# Mutating a minibinder at the surface of a dehydratase-related enzyme

The binder covered a largely nonpolar surface of loops, helix and strand on its target, a gammaproteobacterial enzyme related to 3-hydroxymyristoyl/3-hydroxydecanoyl-(acyl carrier protein) dehydratase. It was a 73-residue minibinder that met this surface mainly with two helices.

Target sequence: MQTQLPDFISFSEGLSDKEKPLLCGRFKLAADCIYLQGHFPSTPILPGVAQMDWVIQLAGQHWSTPTSIQRIEVLKFNDMILPGATVDLLIERKRDDCITFKYSDGDKALSSGRLVFN

Starting binder: QNENEESPAFILLYYQSLNVVELADKYPSDFLKKMAKVAIKQIKEFQKKNKLSKLEEKMFKEVLKKLREVAAQ

Predicted complex (target, then binder):
């Protein structure tokens, strides 16, 4: 079962520039992360499924949003997230049933998307 | 061999799609069905916008077959 969140270096809840609820985290991707132990033995890349599972879990923990997803929209994987990377994760609650997320490394976009809950 | 594209974008999409298939085999879920449908759409759009090598076409053909099976669950 995929329930382990990363070890956040920092994590805070606040408001975005549009005054929407916002989660801000920073983590370093550990080489022994369970999601890296798959069929990709020579290229351990953080799977997009794990990236989205973490977003769903965090939103649920902080905002009690459902784990059941109606739609996944505007999903982009701009670059790989590799072991040892220090990654910023931003999650914004656009409306009661809708969150957006962005994984980045400084100015470099790694992935982003929008989740709509049932 | 696709030396004309320098395709980190191909590699990334392919591996993310494979990961959906592999996780759905072990942990079937409605979420992974939805991920599979998204991956199919992304691969089809990539094929429209990019010239692919014979190897890349074969890799996408194989993963699309598996993604369709996941989406049909």
């Amino acid at each position: 079962m995929q329930t382990q969140l990363p070890d956040f270096i920092s994590f805070s809840e606040g408001l975005s520039d549009k005054e929407k609820p916002l989660l801000c985290g920073r983590f370093k991707l550990a080489a022994d992360c369970i999601y890296l132990q798959g069929h990709f033995p020579s290229t351990p890349i953080l799977p997009g499924v794990a990236q989205m599972d973490w977003v769903i879990q965090l939103a649920g923990q902080h905002w009690s949003t459902p784990t059941s997803i109606q739609r996944i929209e505007v999903l982009k994987f701009n670059d790989m997230i590799l072991p040892g990377a220090t990654v910023d994760l931003l999650i914004e609650r656009k409306r009661d049933d809708c969150i957006t997320f962005k994984y980045s490394d400084g100015d470099k976009a790694l992935s982003s998307g929008r989740l709509v809950f049932n | 061999q696709n030396e004309n594209e320098e395709s980190p974008a191909f590699i990334l999409l392919y591996y993310q799609s494979l990961n959906v298939v592999e996780l759905a085999d072990k942990y079937p879920s409605d979420f992974l069905k939805k991920m599979a449908k998204v991956a199919i759409k992304q691969i089809k759009e990539f094929q429209k916008k990019n010239k692919l090598s014979k190897l890349e076409e074969k890799m996408f053909k194989e993963v699309l077959k598996k993604l369709r099976e996941v989406a049909a669950q």

All structures, and all judgments of whether binding rose, fell or held, were computed rather than measured. Each variant carried one binder mutation and was compared with the incumbent, the best design up to that point.

## I11→T

The mutation I11→T was made in the binder's first helix. Predicted binding was unchanged. Threonine touched target M80 as isoleucine had, suggesting that a smaller, more polar side chain sufficed. The starting design remained the incumbent.

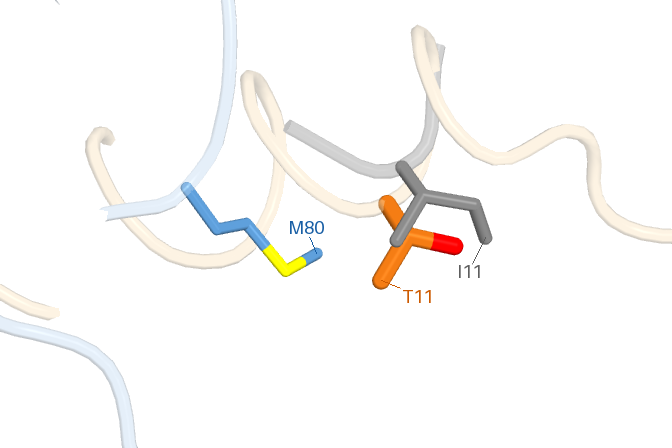
I11→T beside target M80, with the old side chain gray, the new one orange and target residues blue. Only one of the repeated predictions is pictured each time, with dashes for its possible hydrogen bonds; the text goes by what most predictions agree on, which may be fewer bonds.

## K34→M

In the second helix, K34→M was neutral for predicted binding and was not kept. Lysine had touched target I69 and Q70 and hydrogen-bonded to the I69 backbone. Methionine lost the bond but extended its contacts to target R71 and I72, possibly an even trade.

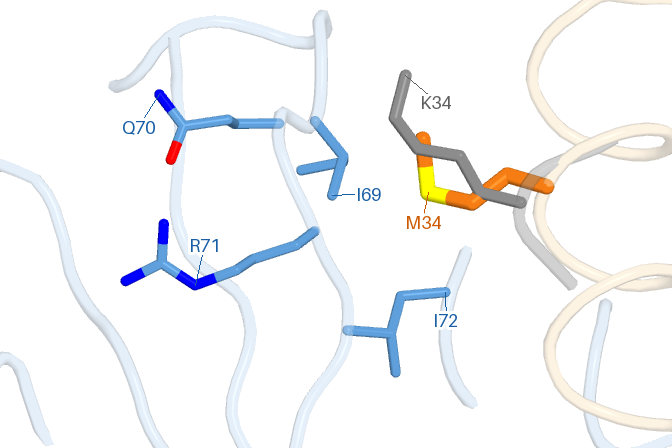
K34→M with target I69, Q70, R71 and I72.

## N19→R

The variant carrying N19→R in the first helix matched the incumbent in predicted binding and was set aside. Asparagine had rested against target F40 and P47. Arginine retained P47, lost F40 and hydrogen-bonded to the backbone of target Y35 and Q37, with no evident net benefit.

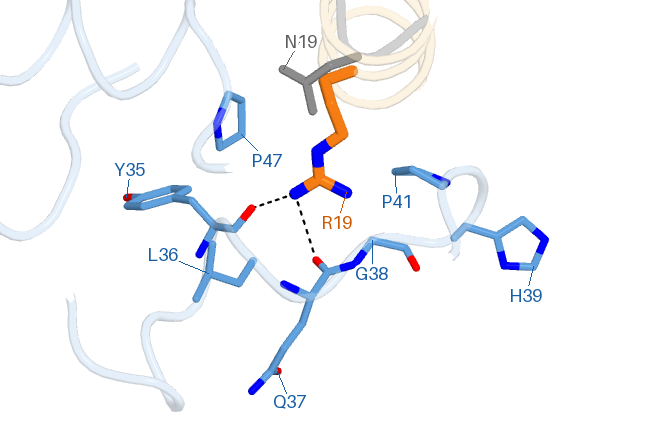
N19→R with target Y35, Q37, P47 and nearby residues.

## Y27→E

According to the model, Y27→E probably left recognition intact. Tyrosine, in the loop between the helices, had touched target M1, whereas glutamate made no stable contact. That interaction seemed dispensable, and the incumbent stood.

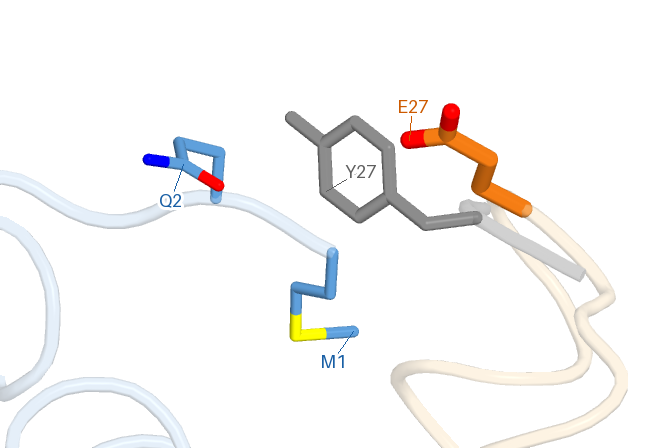
Y27→E near target M1 and Q2.

## K34→I

Position 34 was next changed by K34→I. Predicted binding improved, and this variant became the incumbent. Isoleucine gave up lysine's backbone hydrogen bond and its contact with target Q70, lying instead against target I69 and I72. Elsewhere, binder L12 lost contact with target N78. Since methionine had also reached both isoleucines without a gain, the compact, branched shape may have mattered along with hydrophobicity.

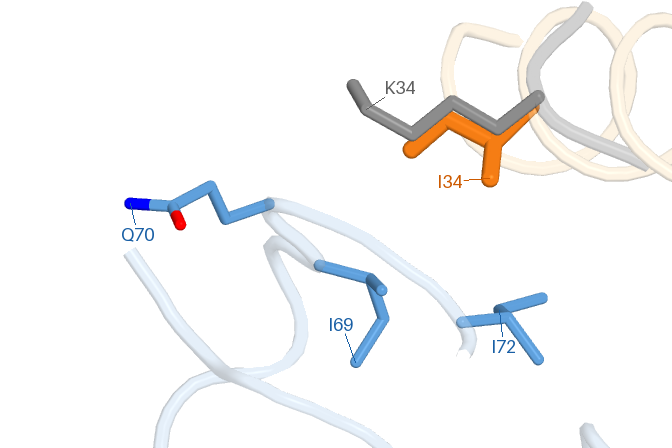
K34→I with target I69, Q70 and I72.

## N19→W

N19→W made little difference to predicted binding and was dropped. Tryptophan touched target P47, as asparagine did in the new incumbent, while binder F31 lost contact with target I56. The large ring found no additional partner.

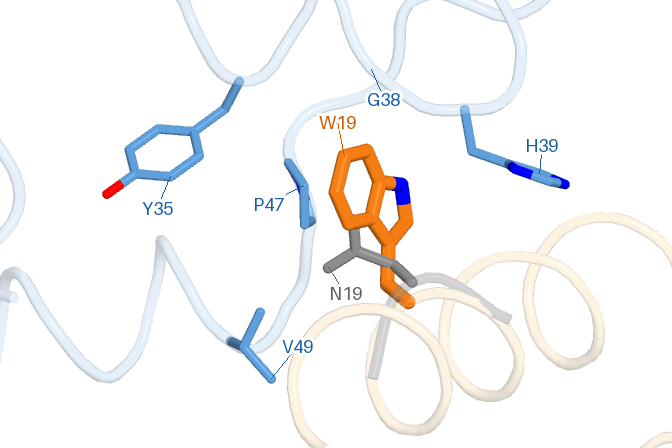
N19→W with target H39, P47 and neighboring residues.

## L12→F

The variant with L12→F in the first helix underperformed the incumbent in predicted binding and was rejected. Leucine had nestled against target F77, D79 and M80. Phenylalanine could not be placed reliably, so poor accommodation of its larger, rigid ring was only a possible explanation.

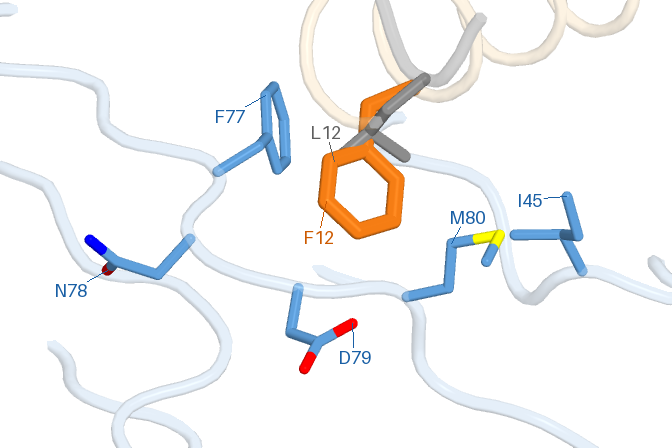
L12→F with target F77, D79, M80 and their neighbors.

## Q16→S

By the model's account, Q16→S probably impaired recognition severely, and it was discarded. Glutamine had reached from the first helix to target P47 and F77 and hydrogen-bonded to the G48 backbone. The variant's binding geometry was uncertain, but serine was presumably too short to supply both the packing and the bond.

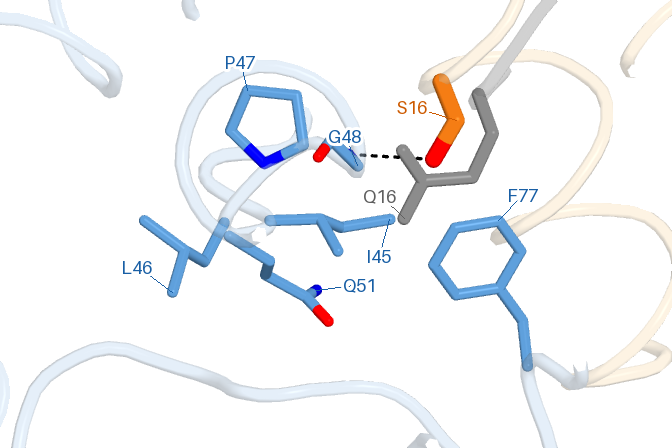
Q16→S with target P47, G48, F77 and surrounding residues.

## Y27→L

The binder's loop received the mutation Y27→L. The computed outcome was essentially no change, and tyrosine stayed. Leucine preserved the contact with target M1. Together with the glutamate result, this suggested that the position contributed little.

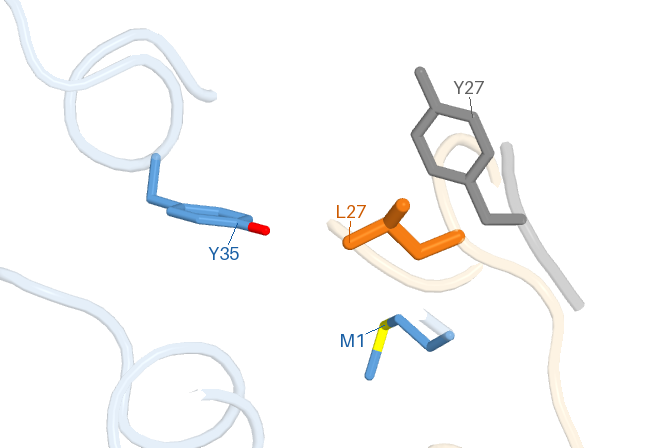
Y27→L near target M1 and Y35.

## I34→N

I34→N was a large loss for predicted binding, so isoleucine was retained. The contacts with target I69 and I72 gave way to an unreliable model of the complex. Short, polar asparagine plausibly lacked the nonpolar surface that isoleucine, methionine and even lysine's long stem could offer.

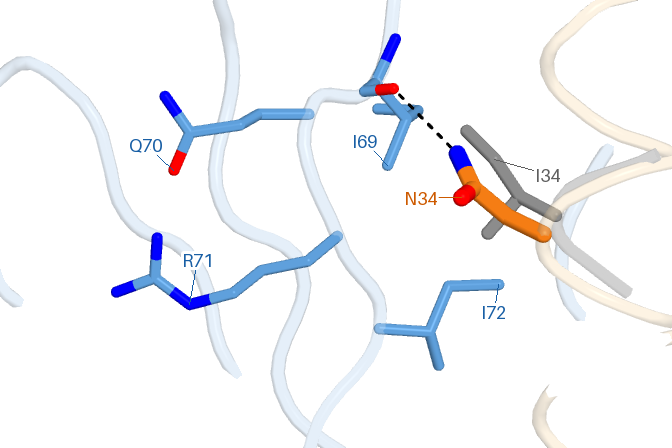
I34→N with target I69, Q70, R71 and I72.

## V20→A

The variant bearing V20→A in the first helix equaled the incumbent in predicted binding and was not adopted. Both side chains only grazed target V49. Elsewhere, binder Y15, L23 and Y27 gained contacts with target T43, P47 and V49, respectively. Binder E22 lost a hydrogen bond to target H39, and binder L32 lost contact with V49. These shifts may have offset one another.

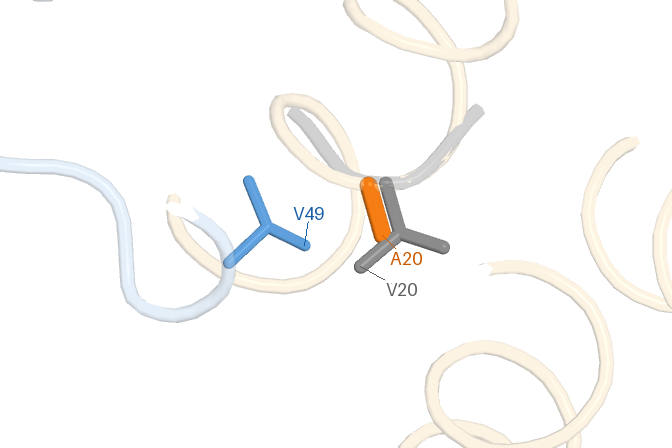
V20→A beside target V49.

## Y15→K

In the model, Y15→K probably preserved recognition, and the incumbent was unchanged. Lysine kept this first-helix position in contact with target F40 and I45 and added a hydrogen bond to the T43 backbone, while binder Y14 came to touch F40. Its aliphatic stem apparently substituted for the ring.

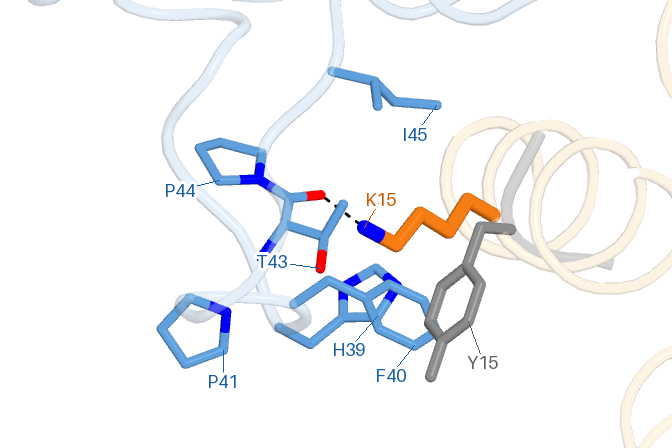
Y15→K with target F40, T43, I45 and adjacent residues.

## F31→V

The second helix was altered by F31→V. Predicted binding held steady, and the mutation was not carried forward. Phenylalanine had touched target V49 and I56. Valine reached only I56, while binder M35 gained contact with target G48. A large ring seemed unnecessary here.

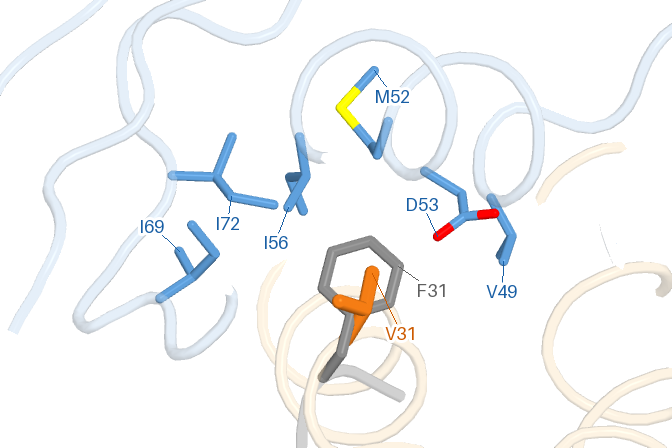
F31→V with target V49, I56 and nearby residues.

## V38→F

V38→F, also in the second helix, was a loss for predicted binding and was rejected. Both residues touched target I72 and L75, so the contacts did not explain the decline. Crowding by the larger ring was one possibility.

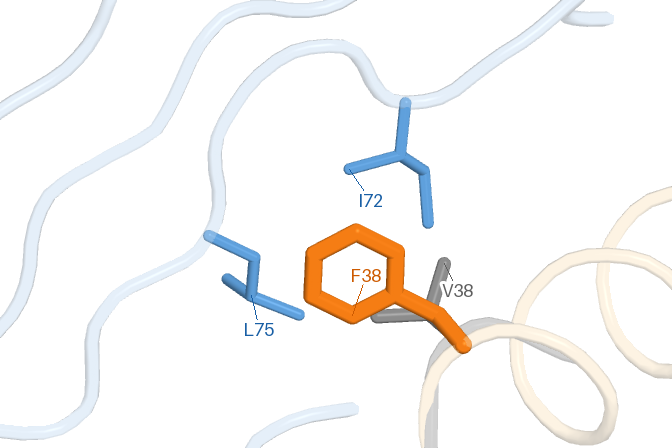
V38→F with target I72 and L75.

## L23→F

The variant carrying L23→F in the first helix outperformed the incumbent in predicted binding and replaced it. Leucine had touched only target V49, whereas phenylalanine also reached target M1 and P47. Binder Y15 gained contact with target T43, and binder F31 exchanged target V49 for M1. The ring probably covered nonpolar surface that leucine had left open.

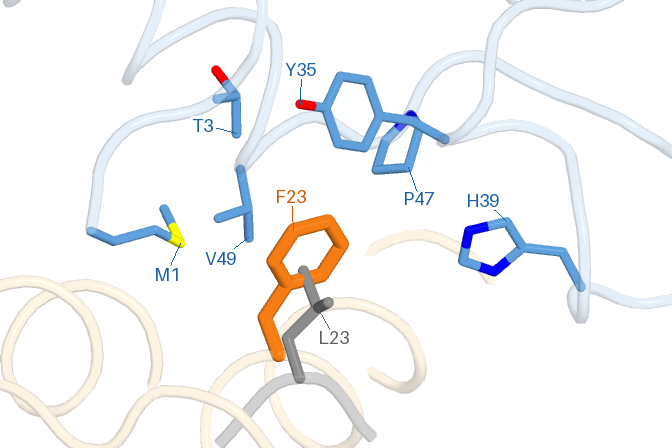
L23→F with target M1, P47, V49 and surrounding residues.

## N19→H

Per the model, N19→H probably enhanced recognition, and it joined I34 and F23 in the incumbent. With F23 present, asparagine had touched target P47 and hydrogen-bonded to target H39. Histidine lost that bond but lay against both I45 and P47 of the target. Its small ring may have fitted where arginine and tryptophan brought no gain, although those were tested without F23.

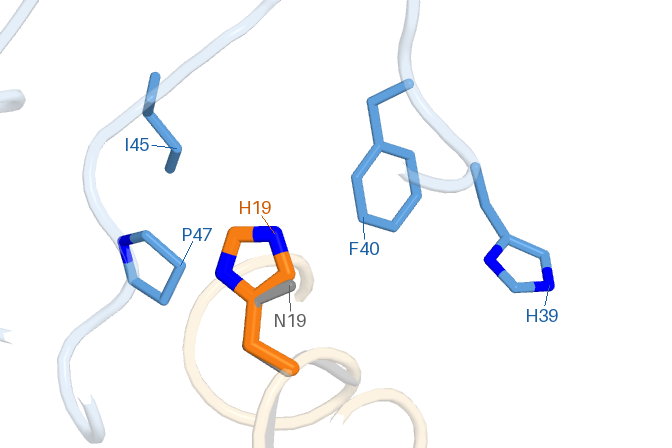
N19→H with target H39, F40, I45 and P47.

## The resulting design

The best design combined K34→I, L23→F and N19→H. Its predicted binding far exceeded that of the starting design, and its interface was modeled with confidence.

Final binder: QNENEESPAFILLYYQSLHVVEFADKYPSDFLKIMAKVAIKQIKEFQKKNKLSKLEEKMFKEVLKKLREVAAQ

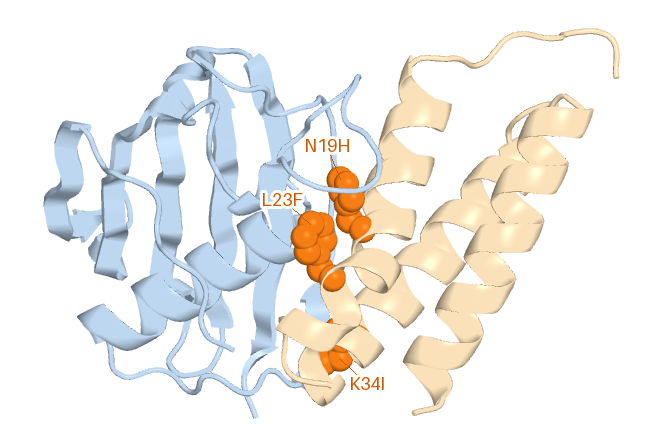
The final complex, with the target pale blue, the binder pale orange and the mutated side chains as orange spheres.

## What the predictions favored

On the binder's first helix, the predictions favored leucine at position 12 against target F77, D79 and M80, and glutamine at 16, which finally hydrogen-bonded to the backbone of target L46 and G48. They preferred histidine at 19 over target I45 and P47, and phenylalanine at 23 over P47 and V49. On the second helix, they favored branched aliphatic side chains: isoleucine at 34 against target I69 and I72, and valine at 38 against L75.

Binder E22 hydrogen-bonded to target H39, binder Q42 to the target L75 backbone, and binder L32 and M35 covered target V49, but none was varied. Positions 11, 15, 20, 27 and 31 tolerated the substitutions tried, and extra hydrogen bonds from positions 15 and 19 brought no predicted gain. The predictions argued against phenylalanine at 12 or 38 and, most strongly, against short polar side chains such as serine at 16 and asparagine at 34.